# Side-chain changes in an antibody Fv against an XRE family regulator

A surface crowded with charges of both signs is awkward to bind. Each buried charge needs a partner to replace its lost water, and a side chain that attracts one neighbour may repel the next. This site, on an XRE family transcriptional regulator from Sphingomonadales, posed that problem: its helices and loops mixed acidic and basic residues with a few nonpolar ones.

Target sequence: MDICKHFGANVRRIRRAKDMSQEELAHRADIHRTYLSALERSGGRNPTIRVVDRLARALEVTPGQLLDYSHQGTSVR

Starting Fv: VH: EVQLQESGAELMKPGASVKISCKATGYNIIDYSMEWIKQRPGHSLEWIGEIILLLNRIYYNEKVKGKVTFTADASSNTAYMQLSSLTSEDSAVYYCARAEEGLAYWGQGTTLTVSS VL: DIELTQSPATLSVTPGDSVSLSCRASQSVSFILHWYQQKSHESPRLLIKYANQLASGIPSRFSGSGSGTDFTLSINSVETEDFGVYFCQQKESRPLTFGGGTKLDIK

Computed backbone of the complex, before any changes:
Amino acid sequence: MDICKHFGANVRRIRRAKDMSQEELAHRADIHRTYLSALERSGGRNPTIRVVDRLARALEVTPGQLLDYSHQGTSVR
Amino acid sequence: EVQLQESGAELMKPGASVKISCKATGYNIIDYSMEWIKQRPGHSLEWIGEIILLLNRIYYNEKVKGKVTFTADASSNTAYMQLSSLTSEDSAVYYCARAEEGLAYWGQGTTLTVSS
Amino acid sequence: DIELTQSPATLSVTPGDSVSLSCRASQSVSFILHWYQQKSHESPRLLIKYANQLASGIPSRFSGSGSGTDFTLSINSVETEDFGVYFCQQKESRPLTFGGGTKLDIK
């Protein structure tokens, strides 16, 4: 799985689980909502590490949790 | 469609414990925060806390420290709130709610009466 | 904890009147404020999300405005089904808090 697509899926899943609209998360992470929408879509975007950090802080998770394949264990073929 | 069905009314004695259930249908409780709300007669709504199963996280209001425990059973799609050491101050209606940009889905409420 | 102060505590109106209900926060909650209606013996019902967005299934006579610390719920041409208690709620920070409510009575 492409890491950018995985990242976008994790952001979307965690955001929804925490009851945040895209507008709320974009506000808390200080990014544009349209950029967040693009990050979450299939195909994704390649964000900077600083954007990953801002999203992680806004979602109250670690940057590693946004990049981790945790729902599939520690490795993927 | 999303529905939350709470357990029935409870009449309890001081000092006892009670466990209120909230069964969800129409979605998976792992995917959304479950919130618990207290309403005493003539009072406003009070946030008890939330459980976020996806992140394995529980947040309690400091005001209920030591009183309340949240659990959940993913296989039955049911969340639980346990209240311990009951007093008359715990007599209230208790709601579970699932958020989707605000608390969009509410259980019907569980009336707890604590009397000697 | 962020306190939400609602005023007035009770508002008596005749059907057809237009009304505004106030919610004031003790500190900024940005736009992360929701409004609920609760009728006697019922669960609360979400009316307005994020200060000014109408929730699904809510009549257009309801609207919300404000940001930061001062928020207003407006009901244009009150109907008899609108009586009940209205609560604001902030989700800017934990603990989540509700206002004390405004009771809307039909005169």

All structures, and all verdicts on binding, were computed rather than measured. Binder residues are labelled VH or VL, and numbering runs sequentially along each chain, without an antibody numbering scheme.

In the starting model, the first two VH binding loops met the target helix spanning R13 to K18, the third reached target D19, and VL covered target E23, E24, H27 and R28. Each round made one change to the current lead, initially this starting Fv.

## Round 1: VH S33->Y

Following VH S33->Y, the Fv was predicted to bind far less tightly, and serine stayed. The serine's backbone had hydrogen-bonded to the backbone of target A17. The variant could not be placed reliably, so its contacts were unknown. With the two main chains so close, there was probably too little room for an aromatic ring.

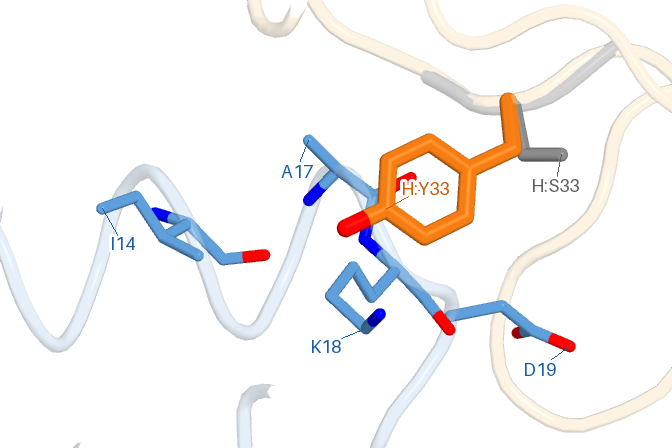
VH S33->Y laid onto the earlier pose, with the old side chain gray, the new one orange and target I14, A17, K18 and D19 blue. In every panel, a dashed line is a polar contact in that particular model; only those that persist from model to model count as bonds in the text.

## Round 2: VH G102->D

The VH G102->D variant, also built from the starting Fv, was modelled as much the weaker binder and was dropped. Glycine had only grazed target D19, and no dependable pose emerged with aspartate. The change plausibly added bulk to a tight spot while bringing two negative charges together.

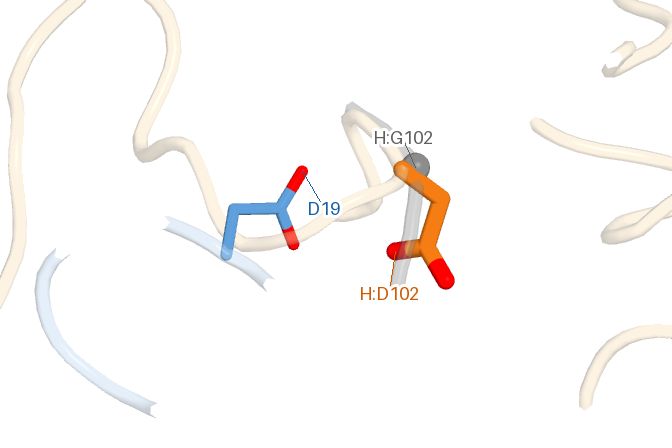
VH G102->D laid onto the earlier pose, with target D19.

## Round 3: VH Y32->F

With VH Y32->F, the Fv was predicted to grip the target better, and it became the current lead. Tyrosine had hydrogen-bonded to target R16, whereas phenylalanine, lacking the hydroxyl, packed against it. Elsewhere, VH E100 gained a salt bridge to target R16, and the VH G102 backbone gained a hydrogen bond to target D19. Removing the hydroxyl may have freed the arginine for a charged partner.

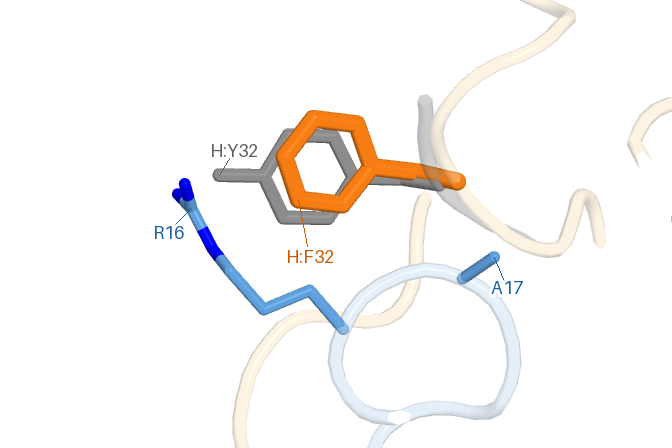
VH Y32->F with target R16 and A17.

## Round 4: VH A99->G

With VH A99->G, the Fv was expected to bind more avidly, and the change joined the current lead. Alanine had rested against target D19, which glycine scarcely touched. A close approach between the negative charges of VH E35 and target D19 disappeared, and VL K91 gained a hydrogen bond to the backbone of target K18. Losing the methyl group perhaps let the target loop settle more comfortably.

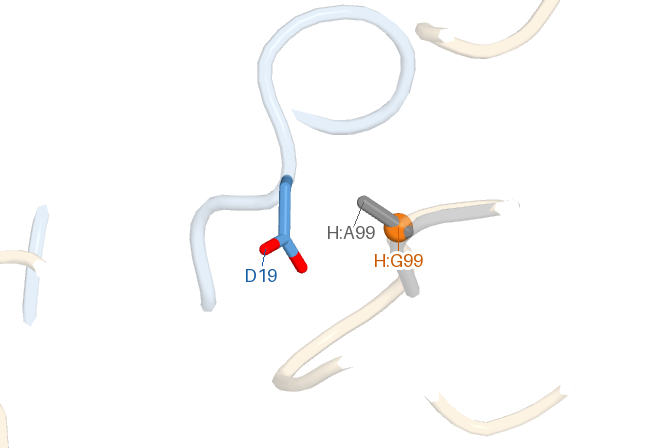
VH A99->G with target D19.

## Round 5: VL F31->P

For the VL F31->P variant, computed binding strength shrank sharply, so phenylalanine stayed. Its ring had lain across target E23, E24 and H27, while proline made no lasting contact. VL K91 also traded packing against target D19 for a salt bridge to it. The lost aromatic surface was the likely cost, though proline may also have strained the loop.

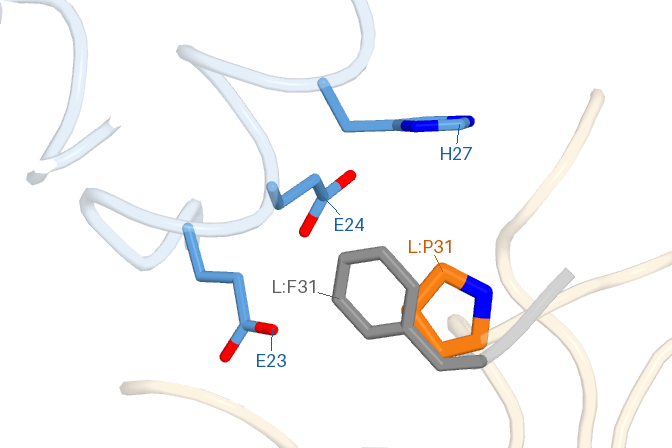
VL F31->P with target E23, E24 and H27.

## Round 6: VL R94->Y

Following VL R94->Y, predicted binding was far looser, and the change was discarded. Arginine had formed a salt bridge with target E60 while sitting near the positive target K18. The tyrosine variant gave no trustworthy pose to inspect, but the result suggested that the salt bridge was worth more than any relief from repulsion.

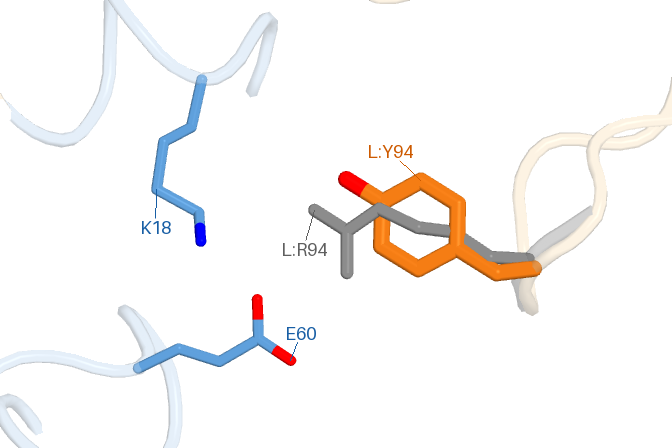
VL R94->Y laid onto the earlier pose, with target K18 and E60.

## Round 7: VH S33->A

The VH S33->A variant was modelled as the stronger binder and replaced the current lead. Alanine kept serine's backbone hydrogen bond to the backbone of target A17, so the contacts did not explain the gain. Taken with the tyrosine result, it suggested a snug position that suited a small side chain and had no need of a hydroxyl.

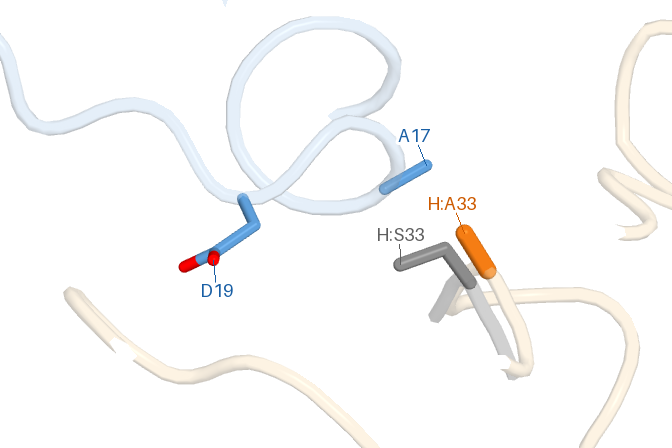
VH S33->A with target A17 and D19.

## Round 8: VL K91->H

With VL K91->H, the predicted grip worsened, and lysine was retained. In the current lead, lysine packed against target D19, hydrogen-bonded to that residue's backbone and formed a salt bridge with target E24, although it lay near the positive target R28. Histidine preserved only the position's backbone hydrogen bond to target R28. Shorter and mostly neutral, it probably lacked the reach and charge for this acidic patch.

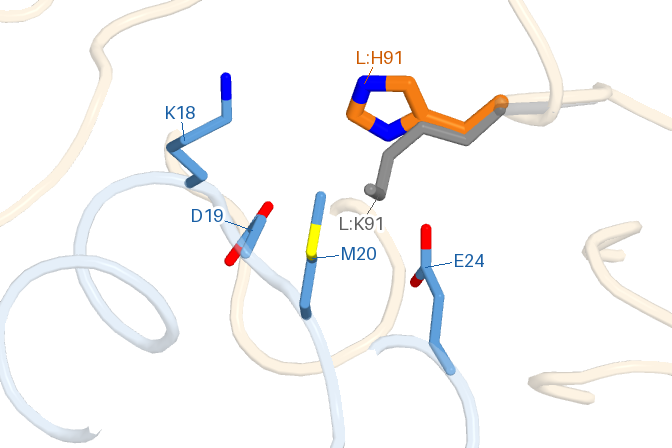
VL K91->H with target K18, D19, M20 and E24.

## Round 9: VH I52->L

With VH I52->L, the Fv was expected to bind much as before, and the current lead stood. Isoleucine by then only brushed target K18, whereas leucine packed against target A17. However, VH D31 lost its salt bridge to target R13, and VH L55 lost its packing against target K18. The gain and losses may have cancelled.

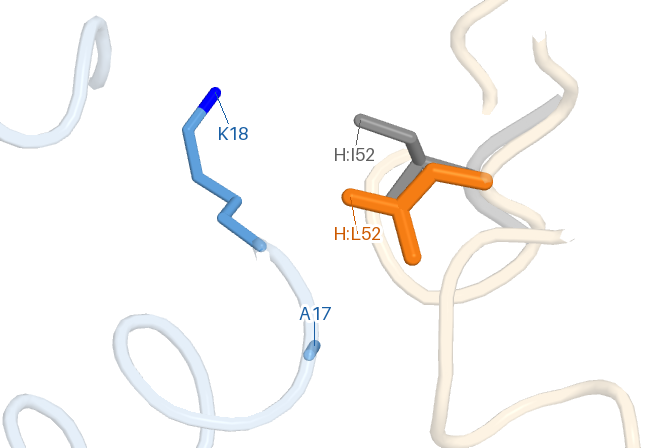
VH I52->L with target A17 and K18.

## Round 10: VH Y59->M

For the VH Y59->M variant, computed binding strength persisted at about the same level, and the change was not adopted. Tyrosine had made glancing contact with target E60, and methionine found no consistent partner. This position apparently contributed little with either residue.

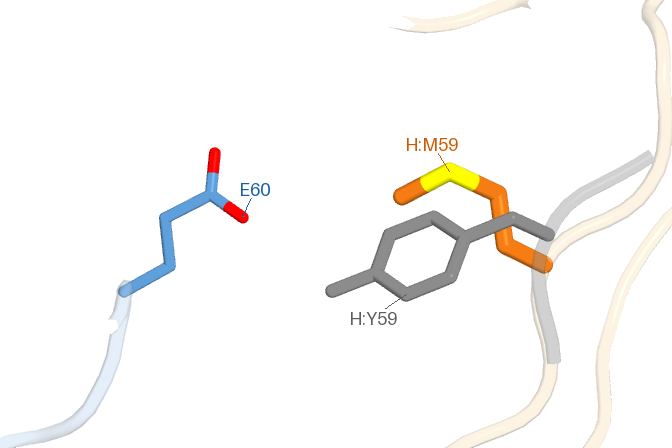
VH Y59->M with target E60.

## Round 11: VH L55->A

Following VH L55->A, the Fv was predicted to bind less tightly, so leucine stayed. It had nestled against target I14, K18 and V61, and alanine held none of these contacts. VH R57 no longer sat near the like charge of target K18, but any relief was evidently insufficient. A methyl group was probably too short to cover this largely nonpolar patch.

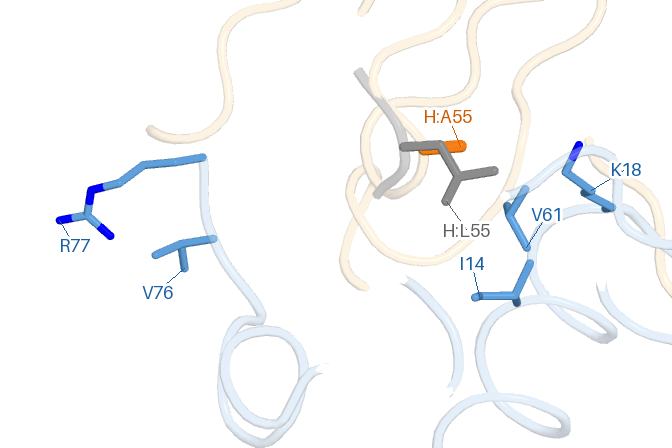
VH L55->A with target I14, K18, V61, V76 and R77.

## Round 12: VL I32->L

The VL I32->L variant was modelled as neither clearly stronger nor weaker, leaving the current lead in place. Both isomers packed against target E24, and VL K91 gained packing there too. The position seemed tolerant of different branching in a nonpolar side chain of this size.

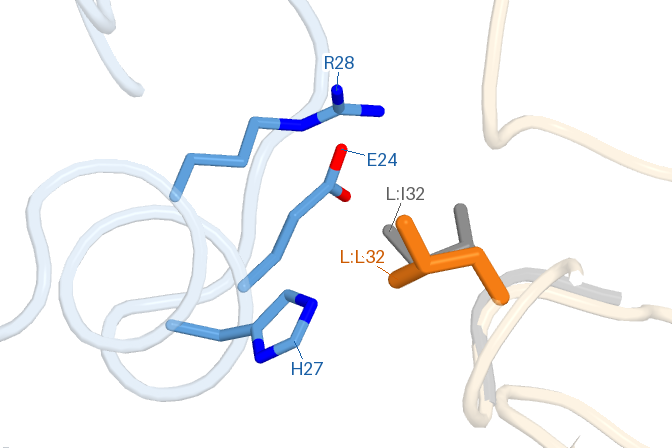
VL I32->L with target E24, H27 and R28.

## Round 13: VL S30->R

With VL S30->R, the predicted grip was about the same, and serine remained. Arginine kept the hydrogen bond to target H27 and added packing against target H27 and R28, but brought its positive charge close to the latter. VL E92 gained a salt bridge to target R28, while VL K91 lost its bridge to target E24. The extra contacts seemed to be offset by their electrostatic costs.

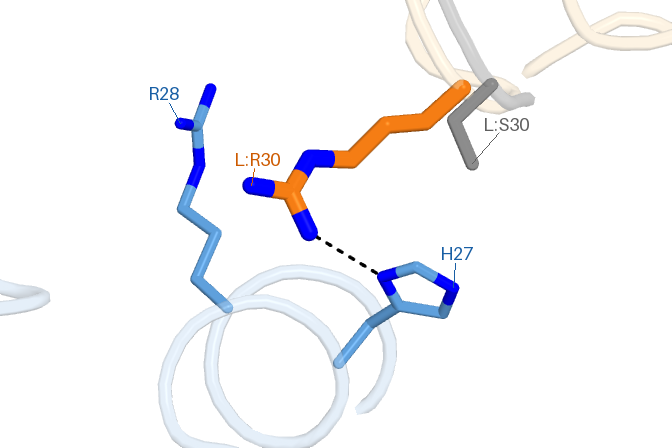
VL S30->R with target H27 and R28.

## Round 14: VL Y50->K

With VL Y50->K, the Fv was expected to bind less avidly, and the change was set aside. Tyrosine had packed against target S21 and E24, hydrogen-bonding to the backbone of the first and also to the second. Lysine still leaned on target S21 and formed a salt bridge with target E23. That ion pair, on a flexible side chain, apparently could not repay the lost packing and hydrogen bonds.

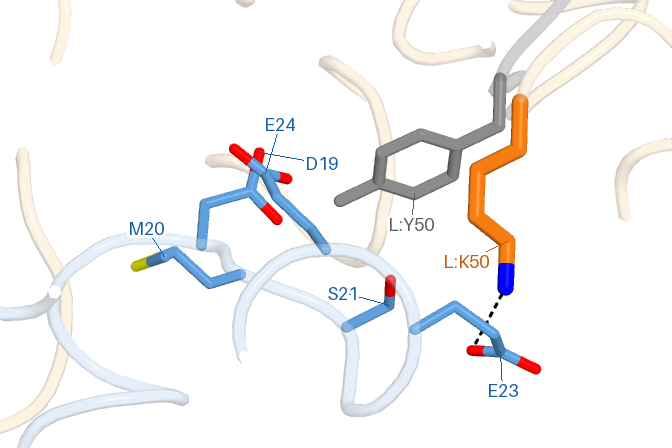
VL Y50->K with target D19, M20, S21, E23 and E24.

## Round 15: VH R57->K

For the VH R57->K variant, computed binding strength held roughly steady, and arginine was kept. Both residues hydrogen-bonded to the backbone of target E60, but lysine avoided arginine's close approach to target K18. Either donor seemed adequate, and that repulsion was probably minor.

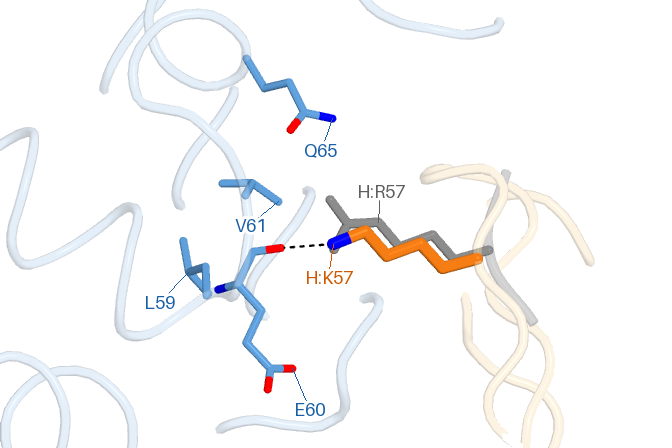
VH R57->K with target L59, E60, V61 and Q65.

## Round 16: VL I32->Q

Following VL I32->Q, the Fv was predicted to bind less tightly, and isoleucine stayed. Both residues packed against target E24, so the contacts left the loss unexplained. Since leucine had been tolerated, one possibility was that glutamine's polar amide shed water without gaining a hydrogen bond to the target.

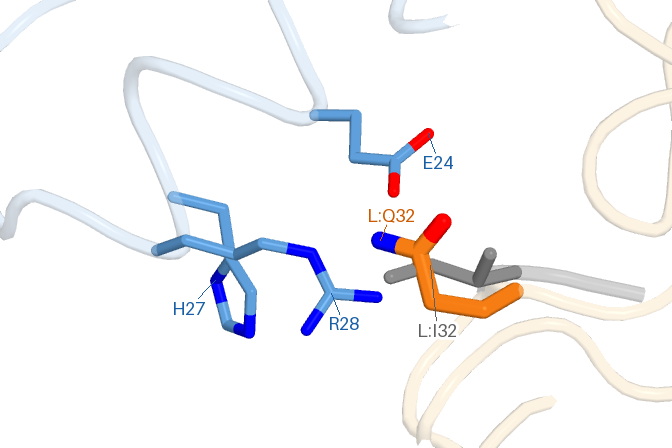
VL I32->Q with target E24, H27 and R28.

## Round 17: VL Y50->P

The VL Y50->P variant was modelled as a weaker binder than the current lead and was not kept. Proline made no stable contact, giving up tyrosine's packing and hydrogen bonds at target S21 and E24. The close approach of VH R57 to target K18 also disappeared. As with lysine, the likely cost was losing a ring and hydroxyl that worked together.

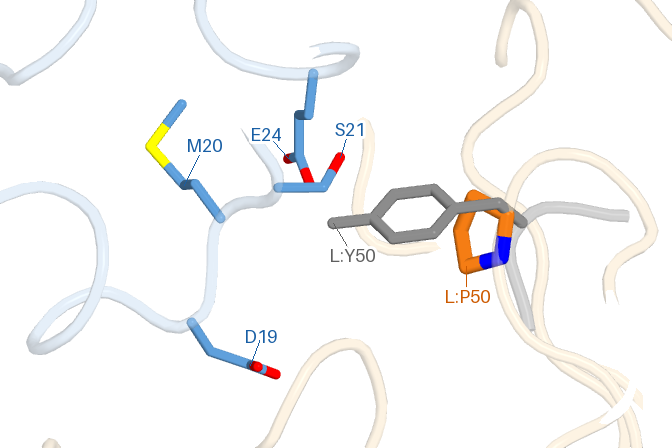
VL Y50->P with target D19, M20, S21 and E24.

## The resulting design

The best design was VH Y32->F + VH S33->A + VH A99->G, with VL unchanged. It was predicted to bind far better than the starting Fv, and its interface was modelled with confidence.

Final Fv: VH: EVQLQESGAELMKPGASVKISCKATGYNIIDFAMEWIKQRPGHSLEWIGEIILLLNRIYYNEKVKGKVTFTADASSNTAYMQLSSLTSEDSAVYYCARGEEGLAYWGQGTTLTVSS VL: DIELTQSPATLSVTPGDSVSLSCRASQSVSFILHWYQQKSHESPRLLIKYANQLASGIPSRFSGSGSGTDFTLSINSVETEDFGVYFCQQKESRPLTFGGGTKLDIK

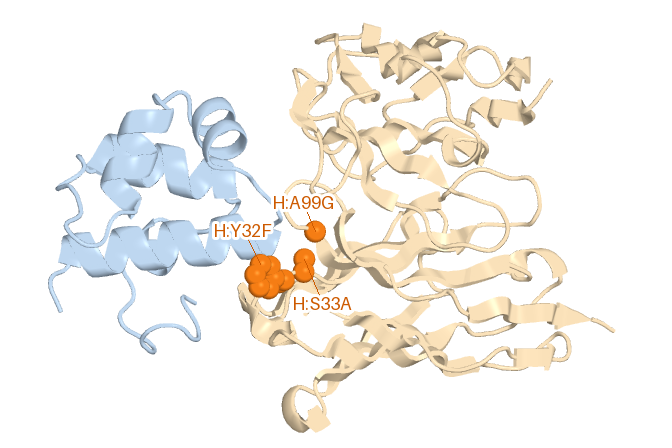
The whole final complex, with the target pale blue, the binder pale orange and the side chains that differ from the start as orange spheres.

## What this target wants from a binder

The predictions favored modest trimming where VH approached target R16 to D19: phenylalanine at VH 32, alanine at VH 33 and glycine at VH 99. Each removed only a hydroxyl or methyl group. In the final model, target D19 was held by backbone hydrogen bonds from VH E100, E101 and G102.

Around that centre, they favored substantial packing residues: leucine at VH 55 against target I14, K18 and V61, phenylalanine at VL 31 across target E23, E24 and H27, isoleucine or leucine at VL 32, and tyrosine at VL 50 for both packing and hydrogen bonding. Long, positive side chains were preferred at VL 91, facing target D19 and E24, and at VL 94, facing target E60. Either arginine or lysine served at VH 57. VH D31 paired with target R13, and VH L54 packed against the same helix, but neither was varied.

The predictions argued against bulk at VH 33, an acid at VH 102, truncation at VH 55, a polar amide at VL 32, and giving up the rings at VL 31 and 50 or the charges at VL 91 and 94. The changes tried at VH 52, VH 59 and VL 30 made little predicted difference. Overall, the models favored a close fit that preserved the existing packing and charge pairs.